Refining an antibody against a ParE-like toxin domain

The target is a ParE-like toxin domain-containing protein from Candidatus Uhrbacteria, and the binder is an antibody Fv.

Target sequence: MKIIIASSFDRDYQKLPQELQRVADKQIELLSADLAHPSLRLKKLGGHAHTWEIRISKGYRILIEFEGSTMILYRVGPHNITRRPV

Starting antibody: VH: QVQLVQSGAEVKKPGSSVKVSCKASGGTLSGLFISWVRQAPGQGLEWMGWIVKIIGATNYAQKFQGRVIITADESSNTAYMELNSLKSEDTAVYYCAKLVPIVIRGSYGVSQAYLDIWGQGTMVTVSS VL: DIVLTQTPLSLPVSLGDQASISCRSSQSFKHSDGKNYVHWYLQKPGQSPKLLIYKTSTRASGVPDRFSGSGSGTDFTLKISRVEAEDLGVYFCSQSYYENPGTFGAGTKLELK

In silico complex, binder last:
Amino acid sequence: MKIIIASSFDRDYQKLPQELQRVADKQIELLSADLAHPSLRLKKLGGHAHTWEIRISKGYRILIEFEGSTMILYRVGPHNITRRPV
Amino acid sequence: QVQLVQSGAEVKKPGSSVKVSCKASGGTLSGLFISWVRQAPGQGLEWMGWIVKIIGATNYAQKFQGRVIITADESSNTAYMELNSLKSEDTAVYYCAKLVPIVIRGSYGVSQAYLDIWGQGTMVTVSS
Amino acid sequence: DIVLTQTPLSLPVSLGDQASISCRSSQSFKHSDGKNYVHWYLQKPGQSPKLLIYKTSTRASGVPDRFSGSGSGTDFTLKISRVEAEDLGVYFCSQSYYENPGTFGAGTKLELK
Repeated sequence: MKIIIASSFDRDYQKLPQELQRVADKQIELLSADLAHPSLRLKKLGGHAHTWEIRISKGYRILIEFEGSTMILYRVGPHNITRRPV
Repeated sequence: QVQLVQSGAEVKKPGSSVKVSCKASGGTLSGLFISWVRQAPGQGLEWMGWIVKIIGATNYAQKFQGRVIITADESSNTAYMELNSLKSEDTAVYYCAKLVPIVIRGSYGVSQAYLDIWGQGTMVTVSS
Repeated sequence: DIVLTQTPLSLPVSLGDQASISCRSSQSFKHSDGKNYVHWYLQKPGQSPKLLIYKTSTRASGVPDRFSGSGSGTDFTLKISRVEAEDLGVYFCSQSYYENPGTFGAGTKLELK
């Protein structure tokens, strides 16, 4: 199993305030330990076959794609990032 | 902290099957990567496979492909490892363990993981 | 496949001794941060293995600071500054490789002289 942080995530991440970067780092650490951790609020994104999301804070999300045995973290930002095609 | 409790010891005949259970407490099993590892008497540790139920993913070591079936039941918070067509060399202690993947940045680098929480083990003896 | 070679296979000590266990990987694998990682487990008599050190040098929760891990490339070391009775058992090093989350060394038995 792999957990990959994509270059698109890194571009989004660099735009975040430092405090949100720390929260994102904490949430990624929790994700690697337990996909069902309550603070993650992992859920499948409606209308997308392979896209899931986790919460990092009020109004901010990480988008996740599962591909075989690989988990790809590909976006992070305000809630409206869920409207973009995968 | 999550704890993993396994089913009791079993004695089996060659050609039969065994199904070992691994129940999680202190957390929801479906979100955990549950790995299975065995240890023959006086021998080292050998990885068999893993499951993460919430995303429906499994992986098996090539040596056990076709003989091992790893499943999980969310309602009982329990993972299972079934090993078929048992031989005397399958006599071992079977462990479940929580696997923690190390996060990779980009597609570069080698994927790595470690096993942070282990069940108490289940002795399976295969003898005629 | 990766082979992890542990030395020594048996390490007799007196309580209070310093102990050192070596783990050598047959291949150099780098994580995305440019580092190679080895993980250490302790299996006490009659017990399951327990995580001791992960990512080469990070102590697991509750592990005393008399345990330290180090290494780079293909050569890794676990040190115990002062051996206590609770430290006796078999030490395994481990390294993951692609789809295999645990290739293990053969183990080093830490035992009283």

The site spans the target's N-terminal stretch (M1 to I5), helical residues including D10, I28, S32 and A33, loop residues D34 to A36 and L42, and F66 and S69. Target residues carry no prefix, while H: and L: mark the antibody's heavy and light chains, each numbered sequentially.

All structures and effects here come from a model's predictions of the interface, not from measurement. Each round alters the current lead, initially the starting antibody.

Round 1. The changes are H:I55L, H:V103Q and H:S107G. H:I55 rests against F66, H:V103 against I3, I5 and I28, and H:S107 grazes I4. In terms of binding the target, the trio presumably makes the antibody inferior to the current lead, and it is dropped. The model cannot place the variant reliably. Polar glutamine may suit that hydrophobic patch poorly, but no change is tested alone.

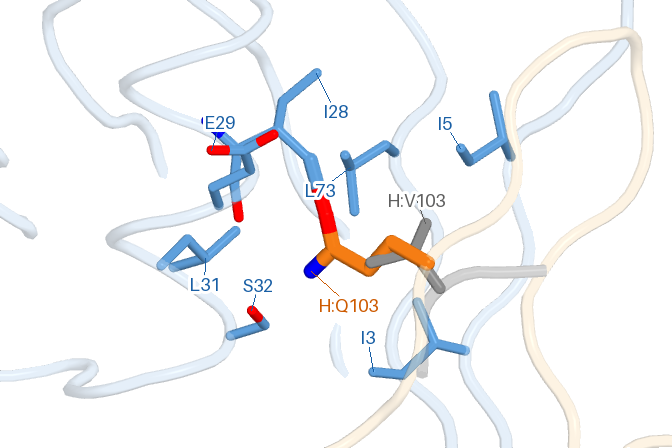
H:V103Q near I3, I5 and I28, with the old side chain gray, the new one orange and target residues blue. These views use one predicted model apiece and draw its polar contacts as dashes; the description keeps to bonds found in a majority of the models.

Round 2. H:I54L is paired with H:L99M. H:I54 lies against L35, A36 and L42, while H:L99 has no consistent target contact. By the model's reckoning, the variant is a stronger binder and becomes the current lead. H:L54 keeps L35 and L42, and H:M99 reaches M1. Flexible methionine may add hydrophobic contact, though either change could be responsible.

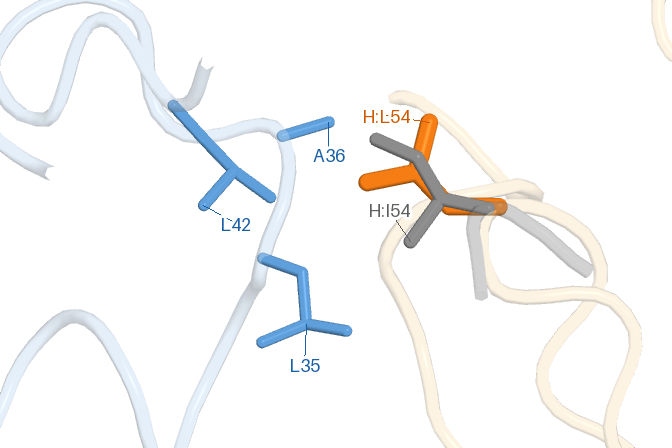
H:I54L beside L35, A36 and L42.

Round 3. H:S107N and L:E99V replace residues that only brush I4 and M1, respectively. Predicted binding comes out weaker than for the current lead, so neither stays. Neither new residue engages the target steadily, and losing such faint contacts does little to explain the decline.

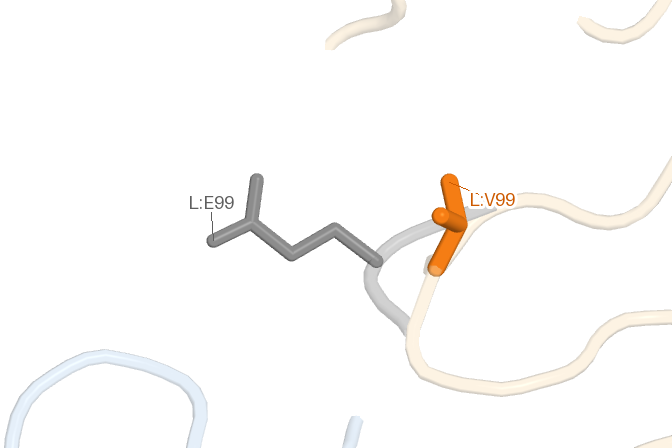
L:E99V, with the old binder overlaid on the new pose and no target residue near enough to draw.

Round 4. H:I104W alters a CDR-H3 residue whose backbone hydrogen-bonds to those of I3 and I5. The change presumably leaves the antibody inferior to the current lead and is discarded. Tryptophan preserves the bonds and adds contact with I4, so the contacts offer no explanation. Its bulky ring may be awkward beside the target strand.

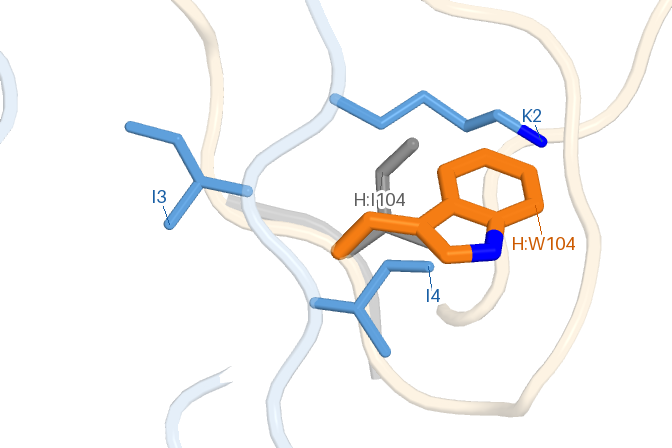
H:I104W alongside K2, I3 and I4.

Round 5. H:G31I adds a branched side chain in CDR-H1, where glycine forms a backbone hydrogen bond with L35. The model reckons this variant a far weaker binder than the current lead, which stands. No dependable binding arrangement emerges. Glycine may permit a close approach or backbone shape that isoleucine cannot.

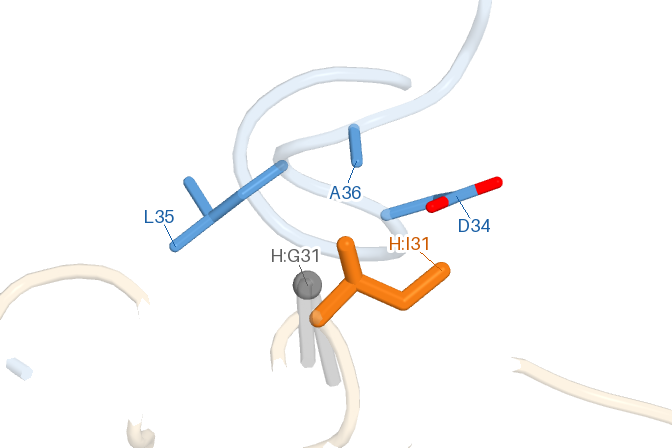
H:G31I next to D34, L35 and A36.

Round 6. H:L54R replaces the CDR-H2 leucine touching L35 and L42. With arginine, computed binding comes out far weaker than for the current lead, and leucine stays. The complex is too uncertain to reveal why. Arginine's broad guanidinium group may be hard to accommodate in this particular setting.

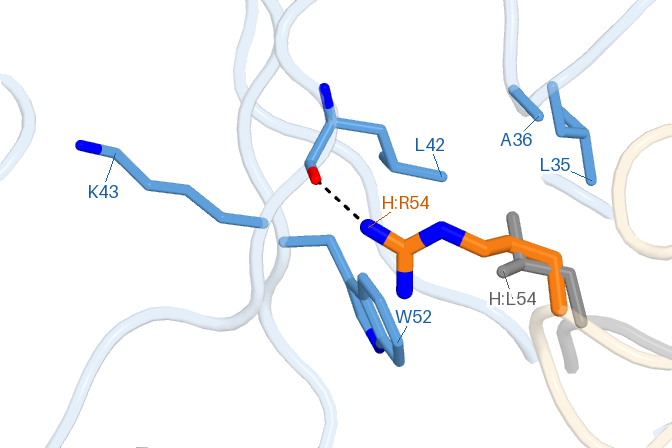
H:L54R near L35, A36, L42, K43 and W52.

Round 7. H:G31R returns to the glycine bonded to the L35 backbone. For binding, the change presumably makes the antibody far inferior to the current lead, and it is set aside. Again the model finds no trustworthy placement. Since such different side chains both fare badly, the likely problem is losing glycine's compactness or backbone freedom.

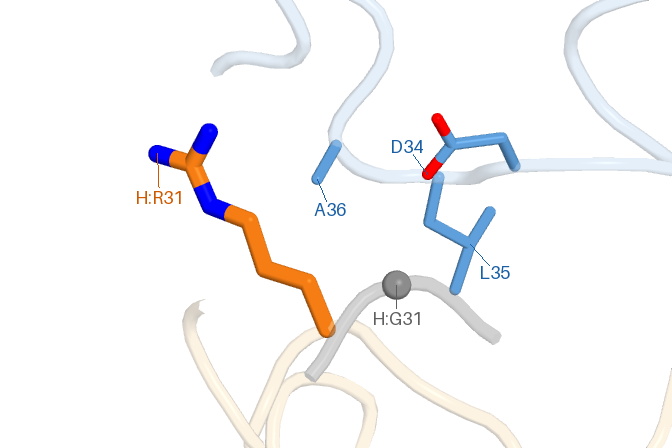
H:G31R next to D34, L35 and A36.

Round 8. H:P101W replaces a CDR-H3 proline lying against I3 and S32. By the model's reckoning, this variant binds more strongly, and it becomes the current lead. H:W101 covers M1 and I3 and hydrogen-bonds to the backbone and side chain of S32. Nearby, H:V100 gains A33, and H:L54 trades L35 for W52. The ring probably buries more hydrophobic surface, while removing proline frees a backbone NH for bonding.

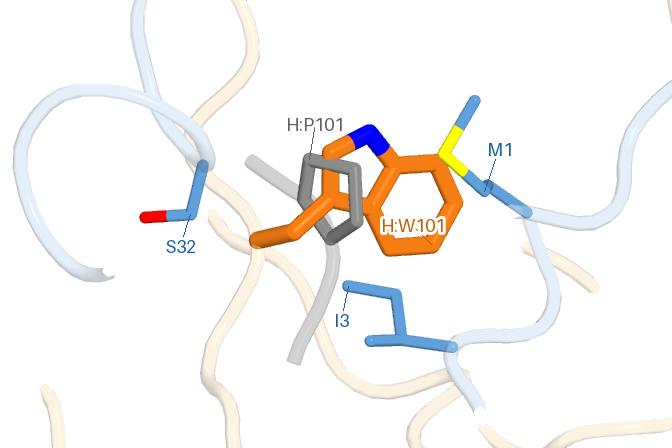
H:P101W among M1, I3 and S32.

Round 9. H:V100T and H:V103G alter valines that touch A33 and the I3/I28 patch, respectively. Modelled binding comes out weaker than for the current lead, so both valines stay. H:T100 still meets A33, but H:G103 merely skims S32. H:I104 and H:S111 gain contact with I3, and H:S111 bonds to the M1 backbone. These gains may not repay the lost hydrophobic cover at H:103, although threonine could also contribute.

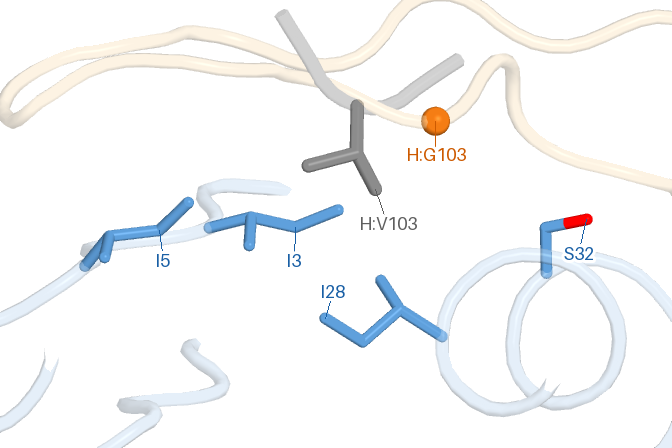
H:V103G facing I3, I5, I28 and S32.

Round 10. H:I104Q and L:S32G change residues with no persistent target contact in the current lead. Together they presumably leave binding on par with it, and are not adopted. H:Q104 lightly touches I3 and I5, L:G32 stays clear of the target, and H:I55 picks up M1. Neither original side chain seems essential.

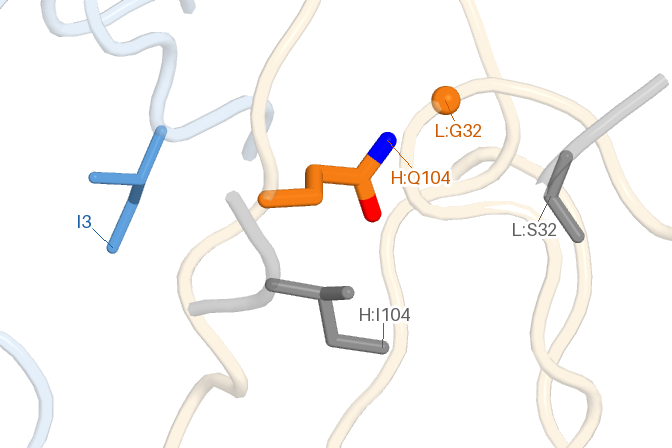
H:I104Q and L:S32G, with target residue I3.

Round 11. H:V103P is combined with H:I104Q. The valine contacts I3 and I28, while the isoleucine has no regular partner. The model rates this variant about as good a binder as the current lead, which remains. H:P103 touches I3, I5, I28 and S32, and H:Q104 makes backbone hydrogen bonds with I3 and I5. However, H:R105 loses contact with Y13 and a salt bridge to D25, so gains and losses may cancel.

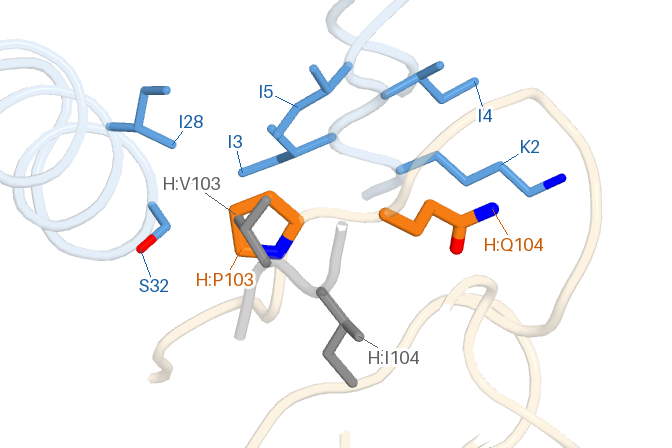
H:V103P and H:I104Q near K2 to I5, I28 and S32.

Round 12. The changes are H:T28L, H:A57V and H:V103P, whose original residues touch A36, S69 and the I3/I28 patch, respectively. Predicted binding comes out stronger, and all three enter the current lead. H:L28 and H:V57 keep their partners, while H:P103 meets I3 and I5. H:I104 bonds to the I3 backbone and touches I4, and H:L54 swaps L42 for L35. H:W101 loses its bond to the S32 side chain, and H:R105 leaves Y13. Fuller hydrophobic side chains and a stiffer CDR-H3 may both help, but their shares cannot be separated.

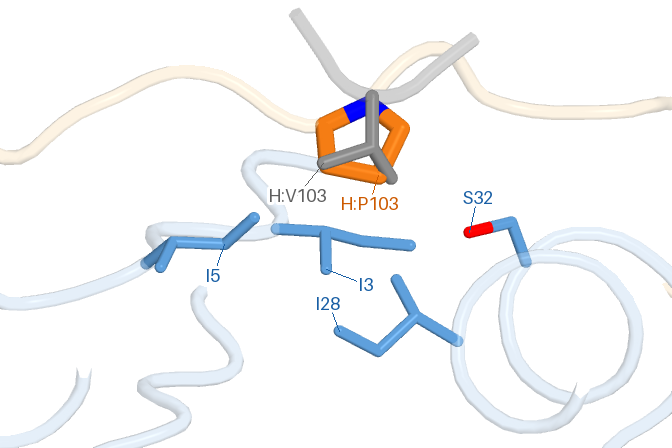
H:V103P facing I3, I5, I28 and S32.

Round 13. H:F33S removes a ring that contacts M1, A33 and L35. The change presumably leaves binding on par with the current lead, and is not kept. Serine only brushes M1. H:K98 gains a bond to the A33 backbone, H:V100 reaches S32, and H:I55 shifts from L35 to M1, while hydrogen bonds from H:G106 to I5 and L:E99 to S69 disappear. Neighboring residues appear to compensate for the ring.

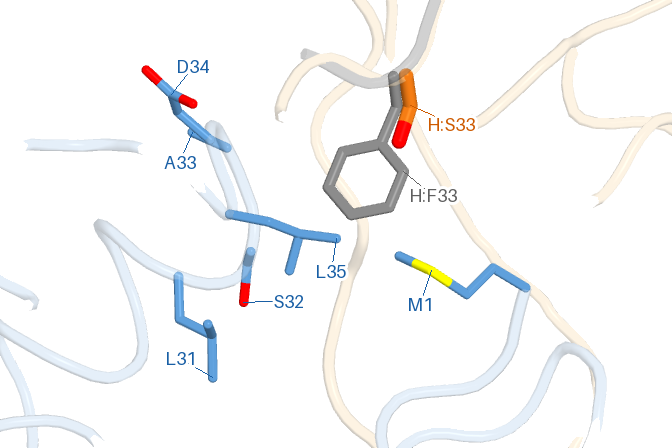
H:F33S near M1 and L31 to L35.

Round 14. H:F33P, H:W101F and L:N100T come together. H:F33 touches M1, A33 and L35, H:W101 covers M1 and I3 and bonds to the S32 backbone, and L:N100 has no lasting contact. By the model's reckoning, the variant is as good a binder as the current lead, which stays. H:F101 reproduces tryptophan's contacts, suggesting that a smaller aromatic ring suffices. H:P33 just grazes A33, L:T100 remains uninvolved, and H:K98 and H:I55 adjust as in round 13.

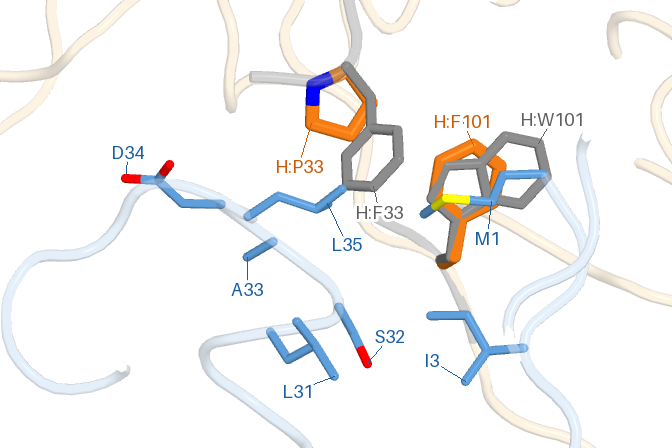
H:W101F and H:F33P near M1, I3 and L31 to L35.

Round 15. H:R105Y replaces an arginine that lies against I5 and forms a salt bridge with D10. Computed binding comes out about equal to that of the current lead, and arginine is retained. Tyrosine keeps I5 but loses the bridge, which may add little if it is exposed to water.

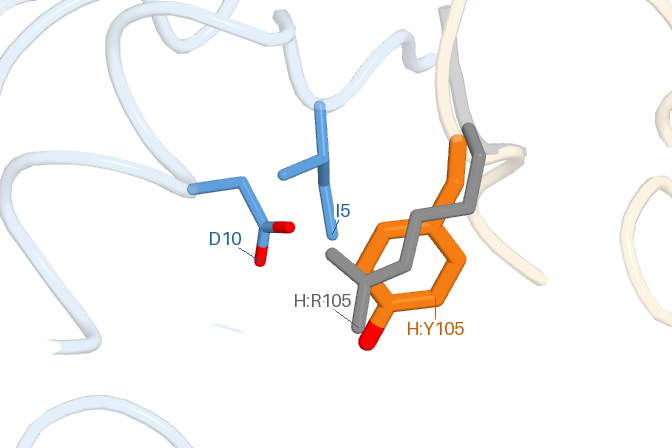
H:R105Y beside I5 and D10.

Round 16. The changes are H:F33V, H:L54Y and L:E99D. H:F33 contacts M1, A33 and L35, H:L54 touches L35, and L:E99 hydrogen-bonds to S69. The set presumably makes the antibody an inferior binder to the current lead, and is dropped. H:V33 only skims M1, H:Y54 spans L35 and L42, and H:I55 loses L35. L:D99 bonds to the M1 backbone instead of S69. Since H:33 has tolerated other replacements, suspicion leans toward the other changes or the combination.

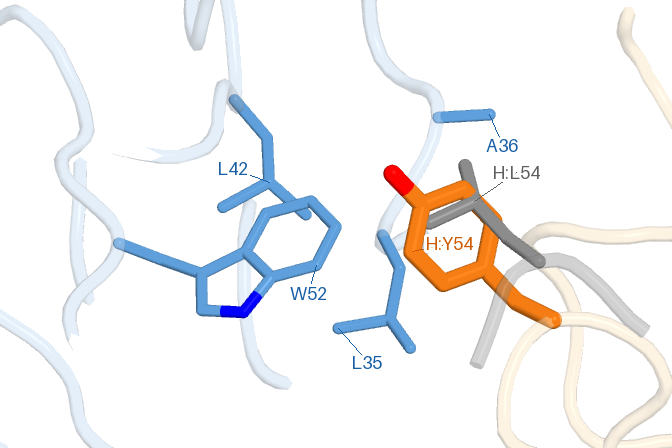
H:L54Y near L35, A36, L42 and W52.

Round 17. H:L54Y now appears alone, replacing the leucine against L35. The model reckons it as good a binder as the current lead, which is unchanged. Tyrosine touches L35 and L42 and hydrogen-bonds to the L42 backbone, with no evident net benefit. The decline in round 16 thus probably involves L:E99D, H:F33V or an interplay among the changes.

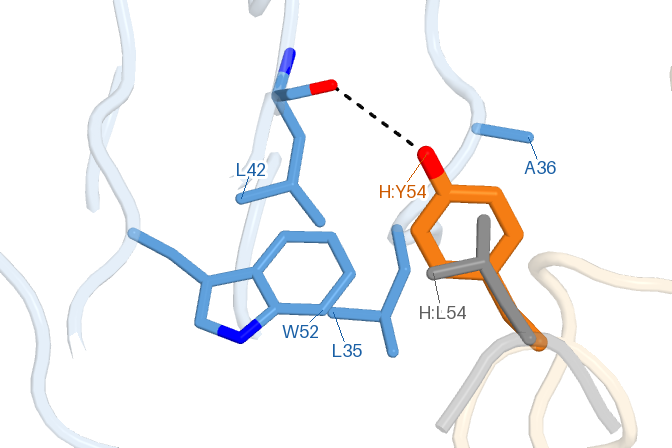
H:L54Y on its own, near L35, A36, L42 and W52.

Round 18. H:L54K puts a charged residue in place of that same leucine on L35. Predicted binding comes out about equal to that of the current lead, so leucine remains. Lysine contacts L35 and L42, probably through its hydrocarbon stem. Positive charge alone therefore seems unlikely to explain round 6, although arginine was tested in an earlier lead.

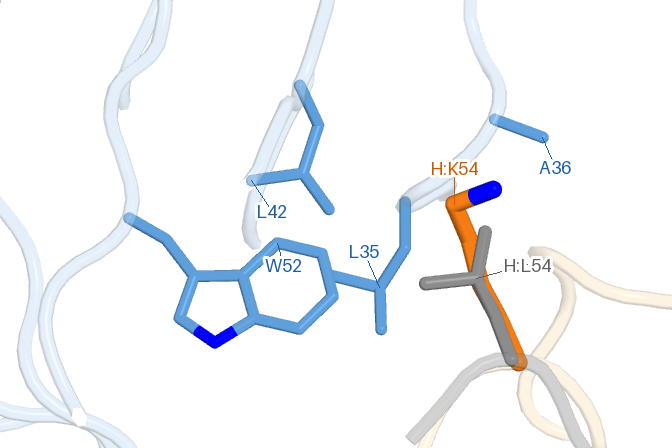
H:L54K near L35, A36, L42 and W52.

The best design is the lead from round 12, carrying H:T28L, H:I54L, H:A57V, H:L99M, H:P101W and H:V103P. It has a confidently modelled interface and is predicted to bind far better than the starting antibody.

Final antibody: VH: QVQLVQSGAEVKKPGSSVKVSCKASGGLLSGLFISWVRQAPGQGLEWMGWIVKLIGVTNYAQKFQGRVIITADESSNTAYMELNSLKSEDTAVYYCAKMVWIPIRGSYGVSQAYLDIWGQGTMVTVSS VL: DIVLTQTPLSLPVSLGDQASISCRSSQSFKHSDGKNYVHWYLQKPGQSPKLLIYKTSTRASGVPDRFSGSGSGTDFTLKISRVEAEDLGVYFCSQSYYENPGTFGAGTKLELK

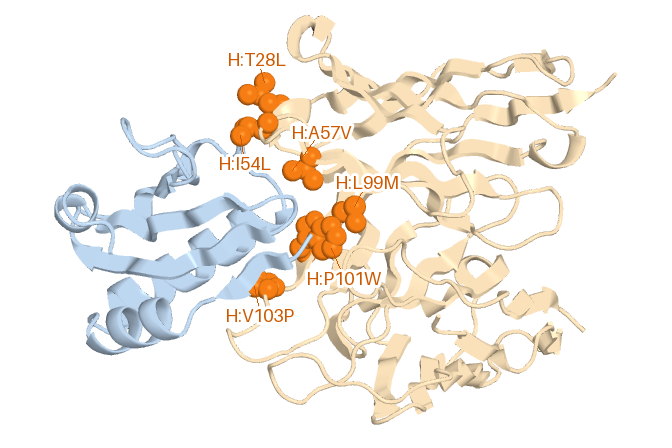
The final complex, with the target pale blue, the binder pale orange and side chains that differ from the start as orange spheres.

Against this target, the predictions favor backbone pairing supported by hydrophobic cover. H:104 and H:G106 hydrogen-bond along the strand at I3 and I5, while H:31 meets the L35 backbone and does best as glycine. H:101 favors an aromatic ring over M1 and I3, and H:103 a compact nonpolar residue such as proline or valine. Leucine at H:28 and H:54, valine at H:57 and methionine at H:99 accompany gains, though only in combinations.

The model is more permissive at H:33, accepts tyrosine or lysine at H:54, and does not require the salt bridge from H:105 to D10. It disfavors isoleucine or arginine at H:31, tryptophan at H:104 and, in the setting tested, arginine at H:54. More tentatively, since these changes never appear alone, it argues against glycine or glutamine at H:103 and against replacing the glutamate at L:99.